# Tuning a nanobody against an archaeal MoaD/ThiS family protein

The starting design is a 121-residue nanobody that meets its target, a MoaD/ThiS family protein from a Nitrososphaeria archaeon, with all three CDR loops and part of its framework. It lays hydrophobic side chains across the target's strands and nearby prolines, supported by salt bridges. Every structure and binding outcome here is computed, not measured.

Target: MKQKVEVYIPAPLRPYVGNADKVSLEAETVGDAIRALVERYPQLRTQLLDEQGRVRRHVNVFLNDRNVNELGGLEARVRENDRILLLPAIAGGLAIRSSP

Starting binder: QVQLVETGGGLVQPGGSLRLSCAASGFNFSDYFMGWARQVPGKGLEWVSYINDLGITLYQDSVKGRFTISRDNAKSTVYLQMNSLKPEDTAVYYCATLGFDIGGDDGSASWGQGTQVTVSS

Numbering is sequential along each chain, not by an antibody scheme. Residues belong to the binder unless marked as the target's. Each mutant is made from, and compared with, the baseline: the best design so far.

## Mutant 1

Q: Is the interaction with the target likely to be reinforced by Tyr50Arg + Phe100Gln?

A: No, likely badly undermined. In the baseline, Tyr50 in CDR2 touches target Leu87, while Phe100 in CDR3 sits among target Pro10, Pro12, Leu13, Val59, Leu87 and Pro88. The mutant cannot be placed reliably. Polar side chains probably suit this oily patch poorly, though neither swap is isolated.

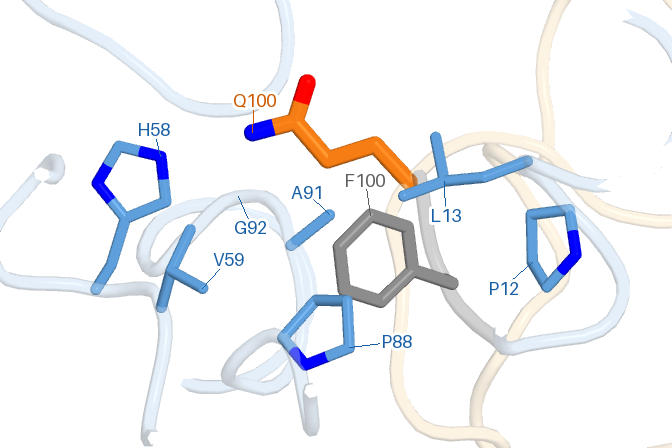
Phe100Gln (old side chain gray, new orange) is shown with target residues in blue, including Pro12, Val59 and Pro88. Throughout, dashed lines are the polar contacts of just the one model drawn; some don't hold up in repeat predictions, and the text doesn't count them.

## Mutant 2

Q: Is Leu58Asn expected to increase affinity for the target?

A: No; a large decrease is expected. Leu58 in CDR2 rests against target strand residues Phe62, Leu85 and Leu87, and with asparagine no dependable binding mode emerges. The two side chains are similar in size, which suggests that hydrophobicity matters here.

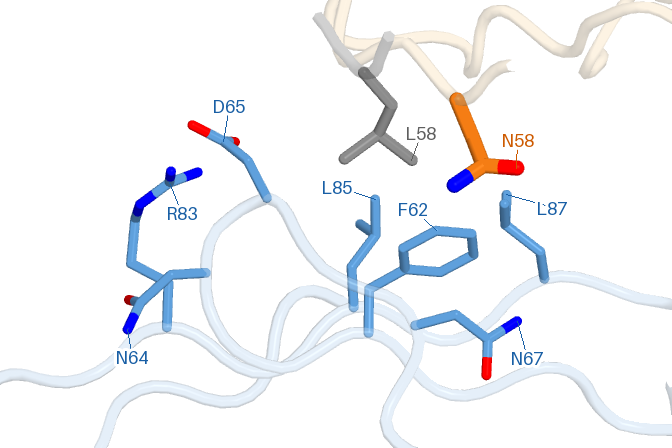
Leu58Asn is shown with target Phe62, Leu85 and Leu87.

## Mutant 3

Q: Quick check on Asp106Glu: gain, loss, or wash?

A: A predicted gain, and the new baseline. This CDR3 residue trades a salt bridge with target Arg97 for contact with target His58, while Asp61 loses its bridge to target Arg66. Longer reach may help, but the contacts do not clearly explain the gain.

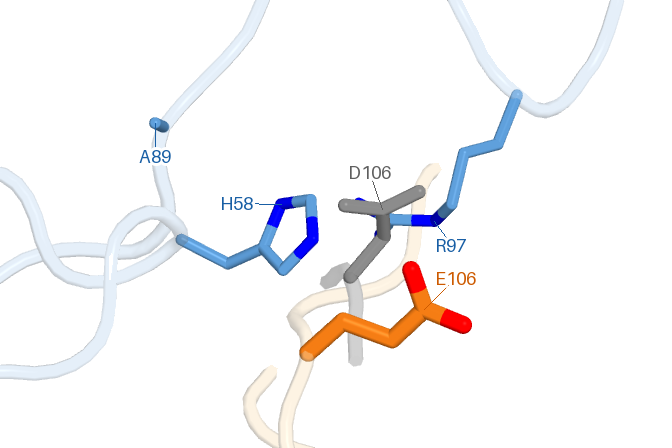
Asp106Glu is shown with target His58, Ala89 and Arg97.

## Mutant 4

Q: Is Leu54Glu an improvement over the baseline?

A: No, it is a large predicted step backward. Leu54 in CDR2 lies against target Tyr8 and Asp21, and the mutant finds no convincing fit. Glutamate plausibly gives up nonpolar contact with the ring and repels the aspartate.

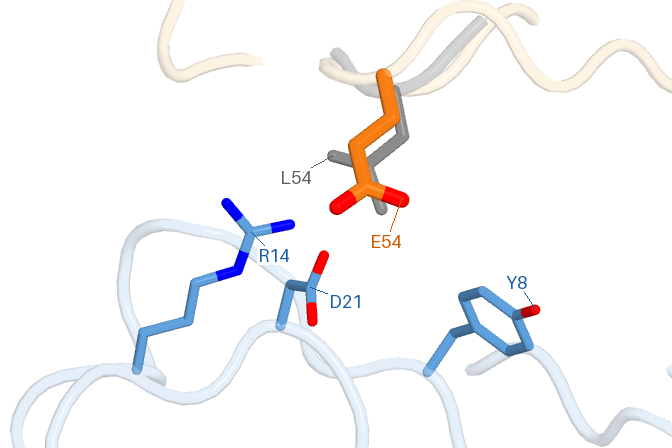
Leu54Glu is shown with target Tyr8, Arg14 and Asp21.

## Mutant 5

Q: Does Leu98Tyr + Ile102Trp weaken or strengthen the association?

A: It is predicted to do neither, so the baseline stays. In CDR3, Tyr98 keeps contact with target Ile90 and adds target Pro88. Where Ile102 touches only target Pro12, Trp102 spreads across the hydrophobic patch and makes a backbone hydrogen bond to target His58. However, Phe100 loses target Pro10 and Leu87, so the rings may be competing for one surface.

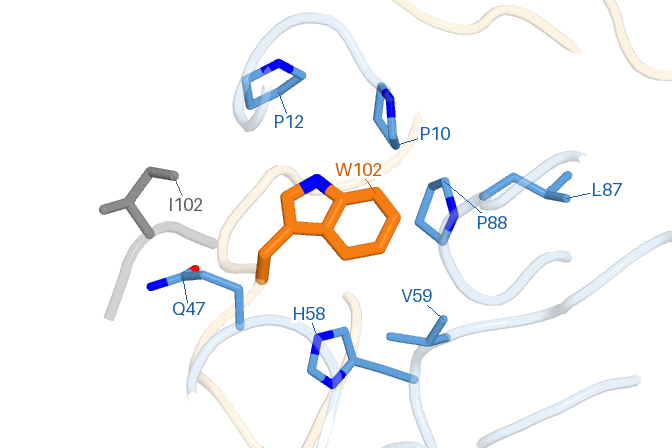
Ile102Trp is shown, with the old binder laid onto the new pose, beside target Pro10, Pro12, His58 and Leu87.

## Mutant 6

Q: Is the interaction likely to be reinforced by Phe100Thr?

A: No, likely severely undermined. Phe100 covers target Pro10, Val59, Leu87 and Pro88, and with threonine the binder's placement becomes uncertain. A small, polar side chain probably cannot span this patch.

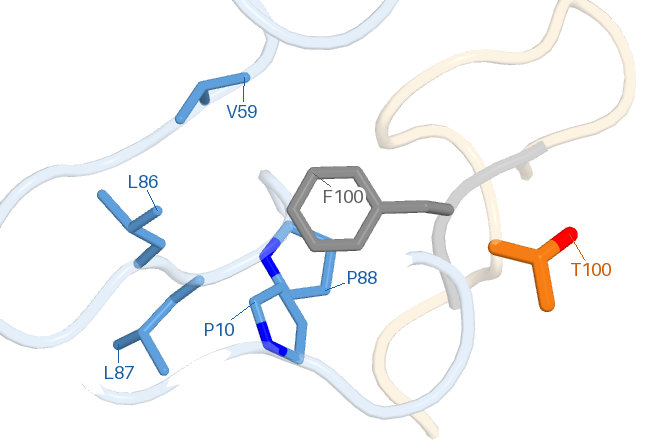
Phe100Thr is shown with target Pro10, Val59, Leu87 and Pro88.

## Mutant 7

Q: Is Asp105Arg + Ala109Ser expected to increase affinity?

A: No; a decrease is expected. In CDR3, Asp105 forms a salt bridge with target Arg56, whereas Arg105 has no lasting partner. Ala109 only grazes the target, while Ser109 hydrogen-bonds to the backbone of target Ala91, which Trp111 now also touches. The charge reversal may outweigh these additions.

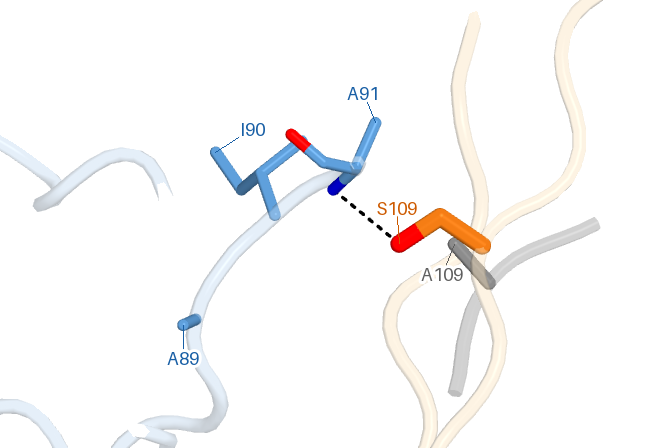
Ala109Ser is shown with target Ala89, Ile90 and Ala91.

## Mutant 8

Q: Quick check on Leu54Phe + Gly103Leu: gain, loss, or wash?

A: A heavy predicted loss. Leu54 meets target Tyr8 and Asp21, and Gly103 in CDR3 brushes target Gln47, but the mutant yields no trustworthy complex. Extra bulk at either site, or the loss of glycine's flexibility, could be responsible.

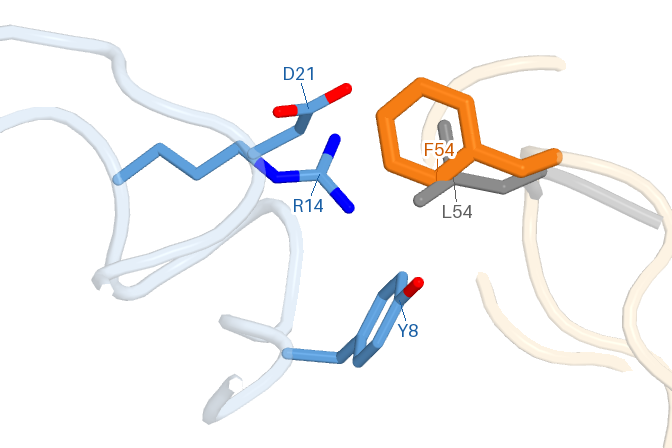
Leu54Phe is shown with target Tyr8, Arg14 and Asp21.

## Mutant 9

Q: Is Asp101Asn an improvement over the baseline?

A: No, it is predicted to be on par and is not kept. Neither side chain at this CDR3 position engages the target consistently, so the charge seems dispensable.

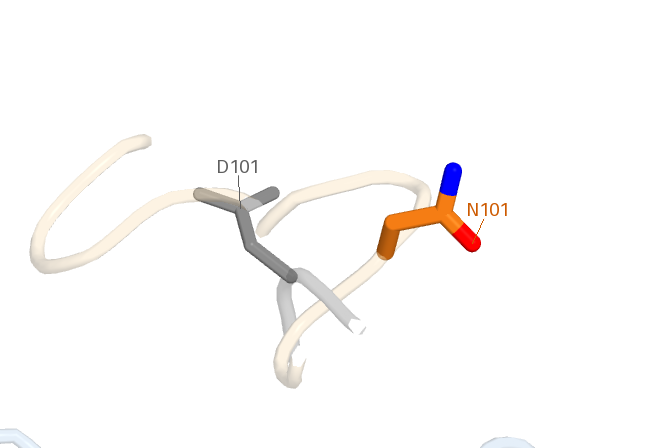
Asp101Asn is shown with no target residue near enough to draw.

## Mutant 10

Q: Does Leu54Glu + Ala109Leu weaken or strengthen the association?

A: It greatly weakens the modelled association. Leu54's contacts with target Tyr8 and Asp21, and Ala109's faint ones with target Ile90 and Ser98, give way to an unreliable fit. Leu54Glu alone fares similarly, so this says little about Leu109.

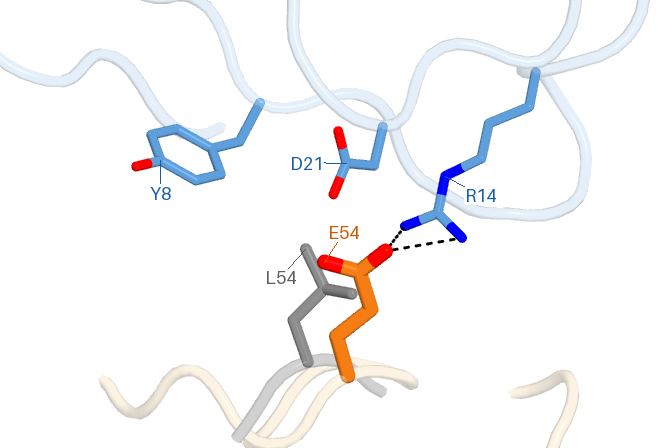
Leu54Glu is shown beside target Tyr8, Arg14 and Asp21.

## Mutant 11

Q: Is the interaction likely to be reinforced by Phe33Leu + Tyr50Phe?

A: Yes, likely reinforced, and both swaps join the baseline. Leu33 in CDR1 retains target Leu87 and adds target Pro88, while position 50 moves from target Ile90 to target Leu87. Asp61 regains its bridge to target Arg66, and Phe100 reaches target His58. A smaller residue and a ring without its hydroxyl may together fit this nonpolar strand better.

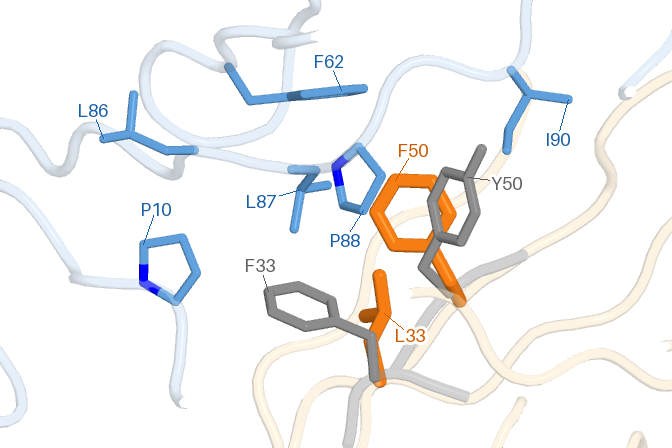
Phe33Leu + Tyr50Phe is shown with target Leu87, Pro88 and Ile90.

## Mutant 12

Q: Is Phe100Met expected to increase affinity?

A: No; a decrease is expected. Phe100 contacts target Pro10, His58, Val59, Leu87 and Pro88, whereas Met100 meets only target Pro12 and the binder shifts. Hydrophobicity alone seems insufficient without the broad, rigid ring.

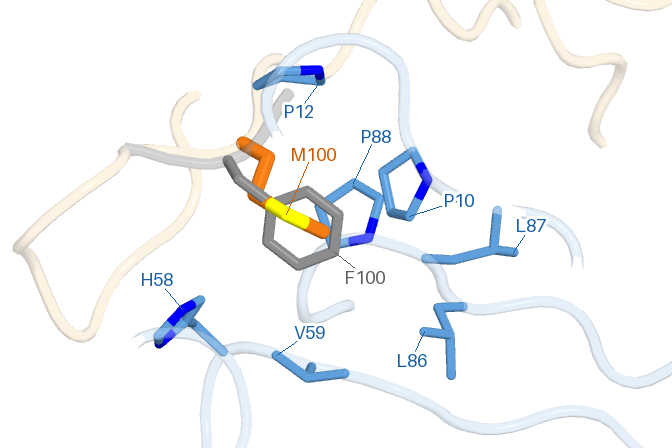
Phe100Met is shown with target Pro10, Pro12, Val59 and Leu87.

## Mutant 13

Q: Quick check on Ile102Leu + Ala109Val: gain, loss, or wash?

A: A predicted gain, and both swaps are carried forward. Leu102 keeps target Pro12 and extends to target Leu13. Ala109 merely skims target Ser98, but Val109 settles against target Ile90, which Leu98 releases. Better hydrophobic fit is a plausible reason, though neither swap can be credited alone.

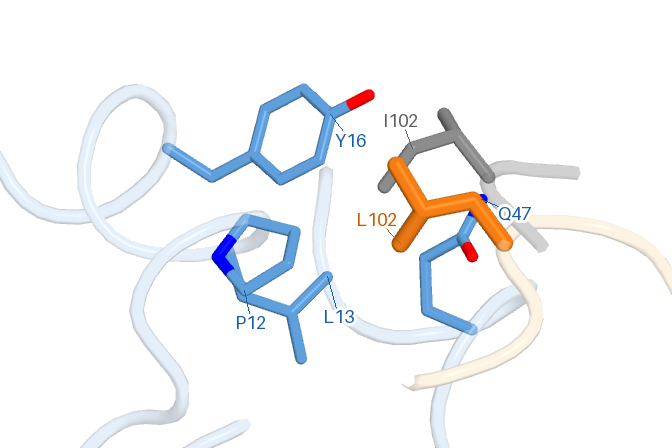
Ile102Leu is shown with target Pro12, Leu13, Tyr16 and Gln47.

## Mutant 14

Q: Is Phe100Met + Asp105Tyr an improvement over the baseline?

A: No, it is a predicted step backward. Met100 holds target Pro10 and Pro88 but loses target Val59 and Leu87. Tyr105 exchanges the salt bridge with target Arg56 for a glancing contact with target His58. Both losses may contribute, although Leu98 recovers target Ile90.

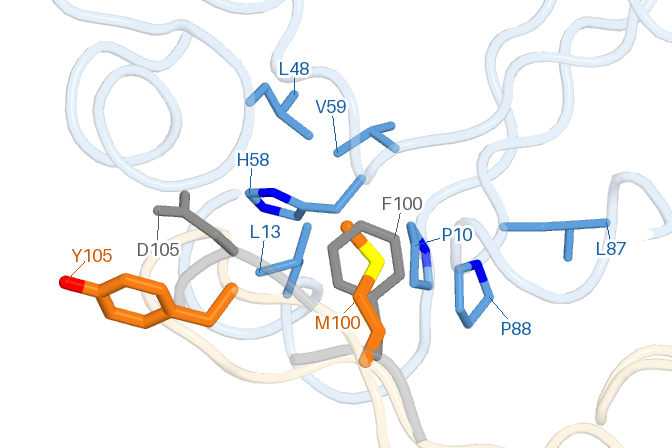
Phe100Met + Asp105Tyr is shown with target Pro10, His58, Val59 and Pro88.

## Mutant 15

Q: Does Phe50Tyr + Asp105Tyr weaken or strengthen the association?

A: It weakens the computed association. Position 50, now against target Ala91, keeps that contact and adds a hydrogen bond to the backbone of target Ile90. Trp47 and Leu98 also gain contacts. Tyr105 leans on target His58 but forfeits the bridge to target Arg56, a possible cause that cannot be separated from the restored hydroxyl at 50.

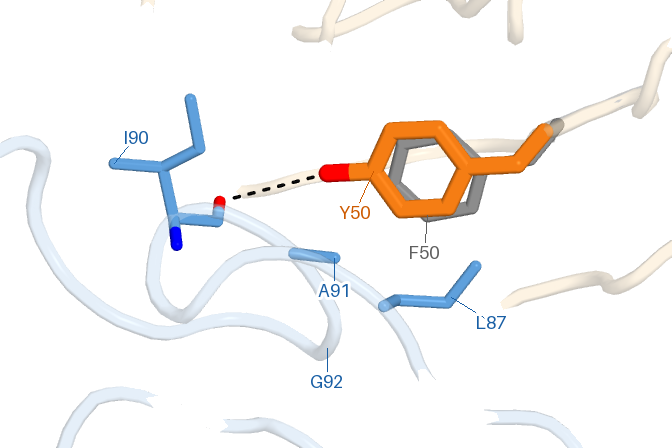
Phe50Tyr is shown with target Leu87, Ile90 and Ala91.

## Mutant 16

Q: Is the interaction likely to be reinforced by Leu33Tyr?

A: No, likely undermined. Tyr33 keeps target Pro88 but trades target Leu87 for target Pro10. Phe50 and Leu98 gain contacts, yet Phe100 loses target Val59, suggesting that the larger side chain disturbs its seating.

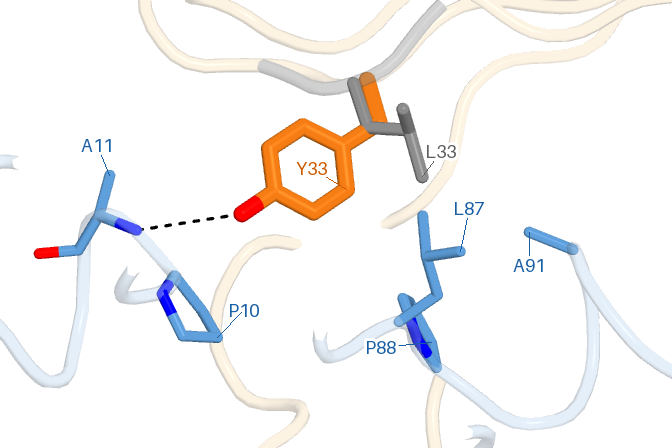
Leu33Tyr is shown with target Pro10, Leu87 and Pro88.

## The resulting design

The best design is mutant 13, which carries Phe33Leu + Tyr50Phe + Ile102Leu + Asp106Glu + Ala109Val. Its predicted binding is far better than that of the starting design, with moderate confidence in the modelled interface.

Final binder: QVQLVETGGGLVQPGGSLRLSCAASGFNFSDYLMGWARQVPGKGLEWVSFINDLGITLYQDSVKGRFTISRDNAKSTVYLQMNSLKPEDTAVYYCATLGFDLGGDEGSVSWGQGTQVTVSS

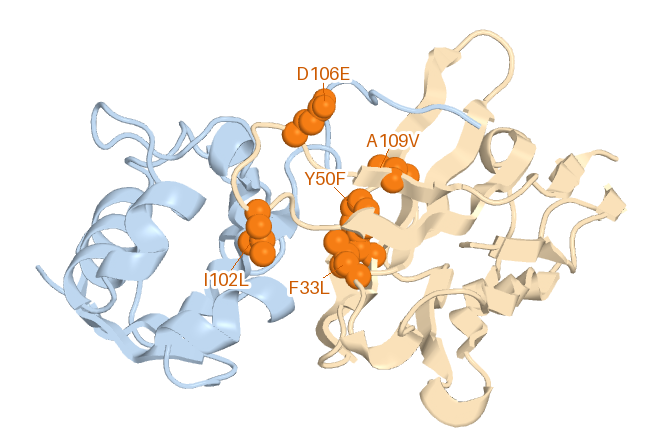
The whole final complex is shown with the target pale blue, the binder pale orange and the changed side chains as orange spheres.

## What this target wants

The predictions favor a closely fitted hydrophobic center: phenylalanine at 100 over target Pro10, Val59, Leu87 and Pro88, leucine at 58 against target Phe62 and Leu85, and leucine at 54 beside target Tyr8. Around it they prefer the nonpolar pairs Leu33 with Phe50, and Leu102 with Val109.

In the final model, acidic Asp53, Asp105 and Glu106 pair with target Arg14, Arg56 and Arg97, respectively, and framework Trp47 and Trp111 hold the target's C-terminal stretch. Positions 47, 53 and 111 remain untested.

The predictions disfavor polar swaps at 54, 58 and 100, methionine at 100 and tyrosine at 33. Replacing Asp105, or enlarging 54 and 103 together, also looks unfavorable, though that evidence comes only from double swaps. Extra contacts or hydrogen bonds do not by themselves ensure better predicted binding.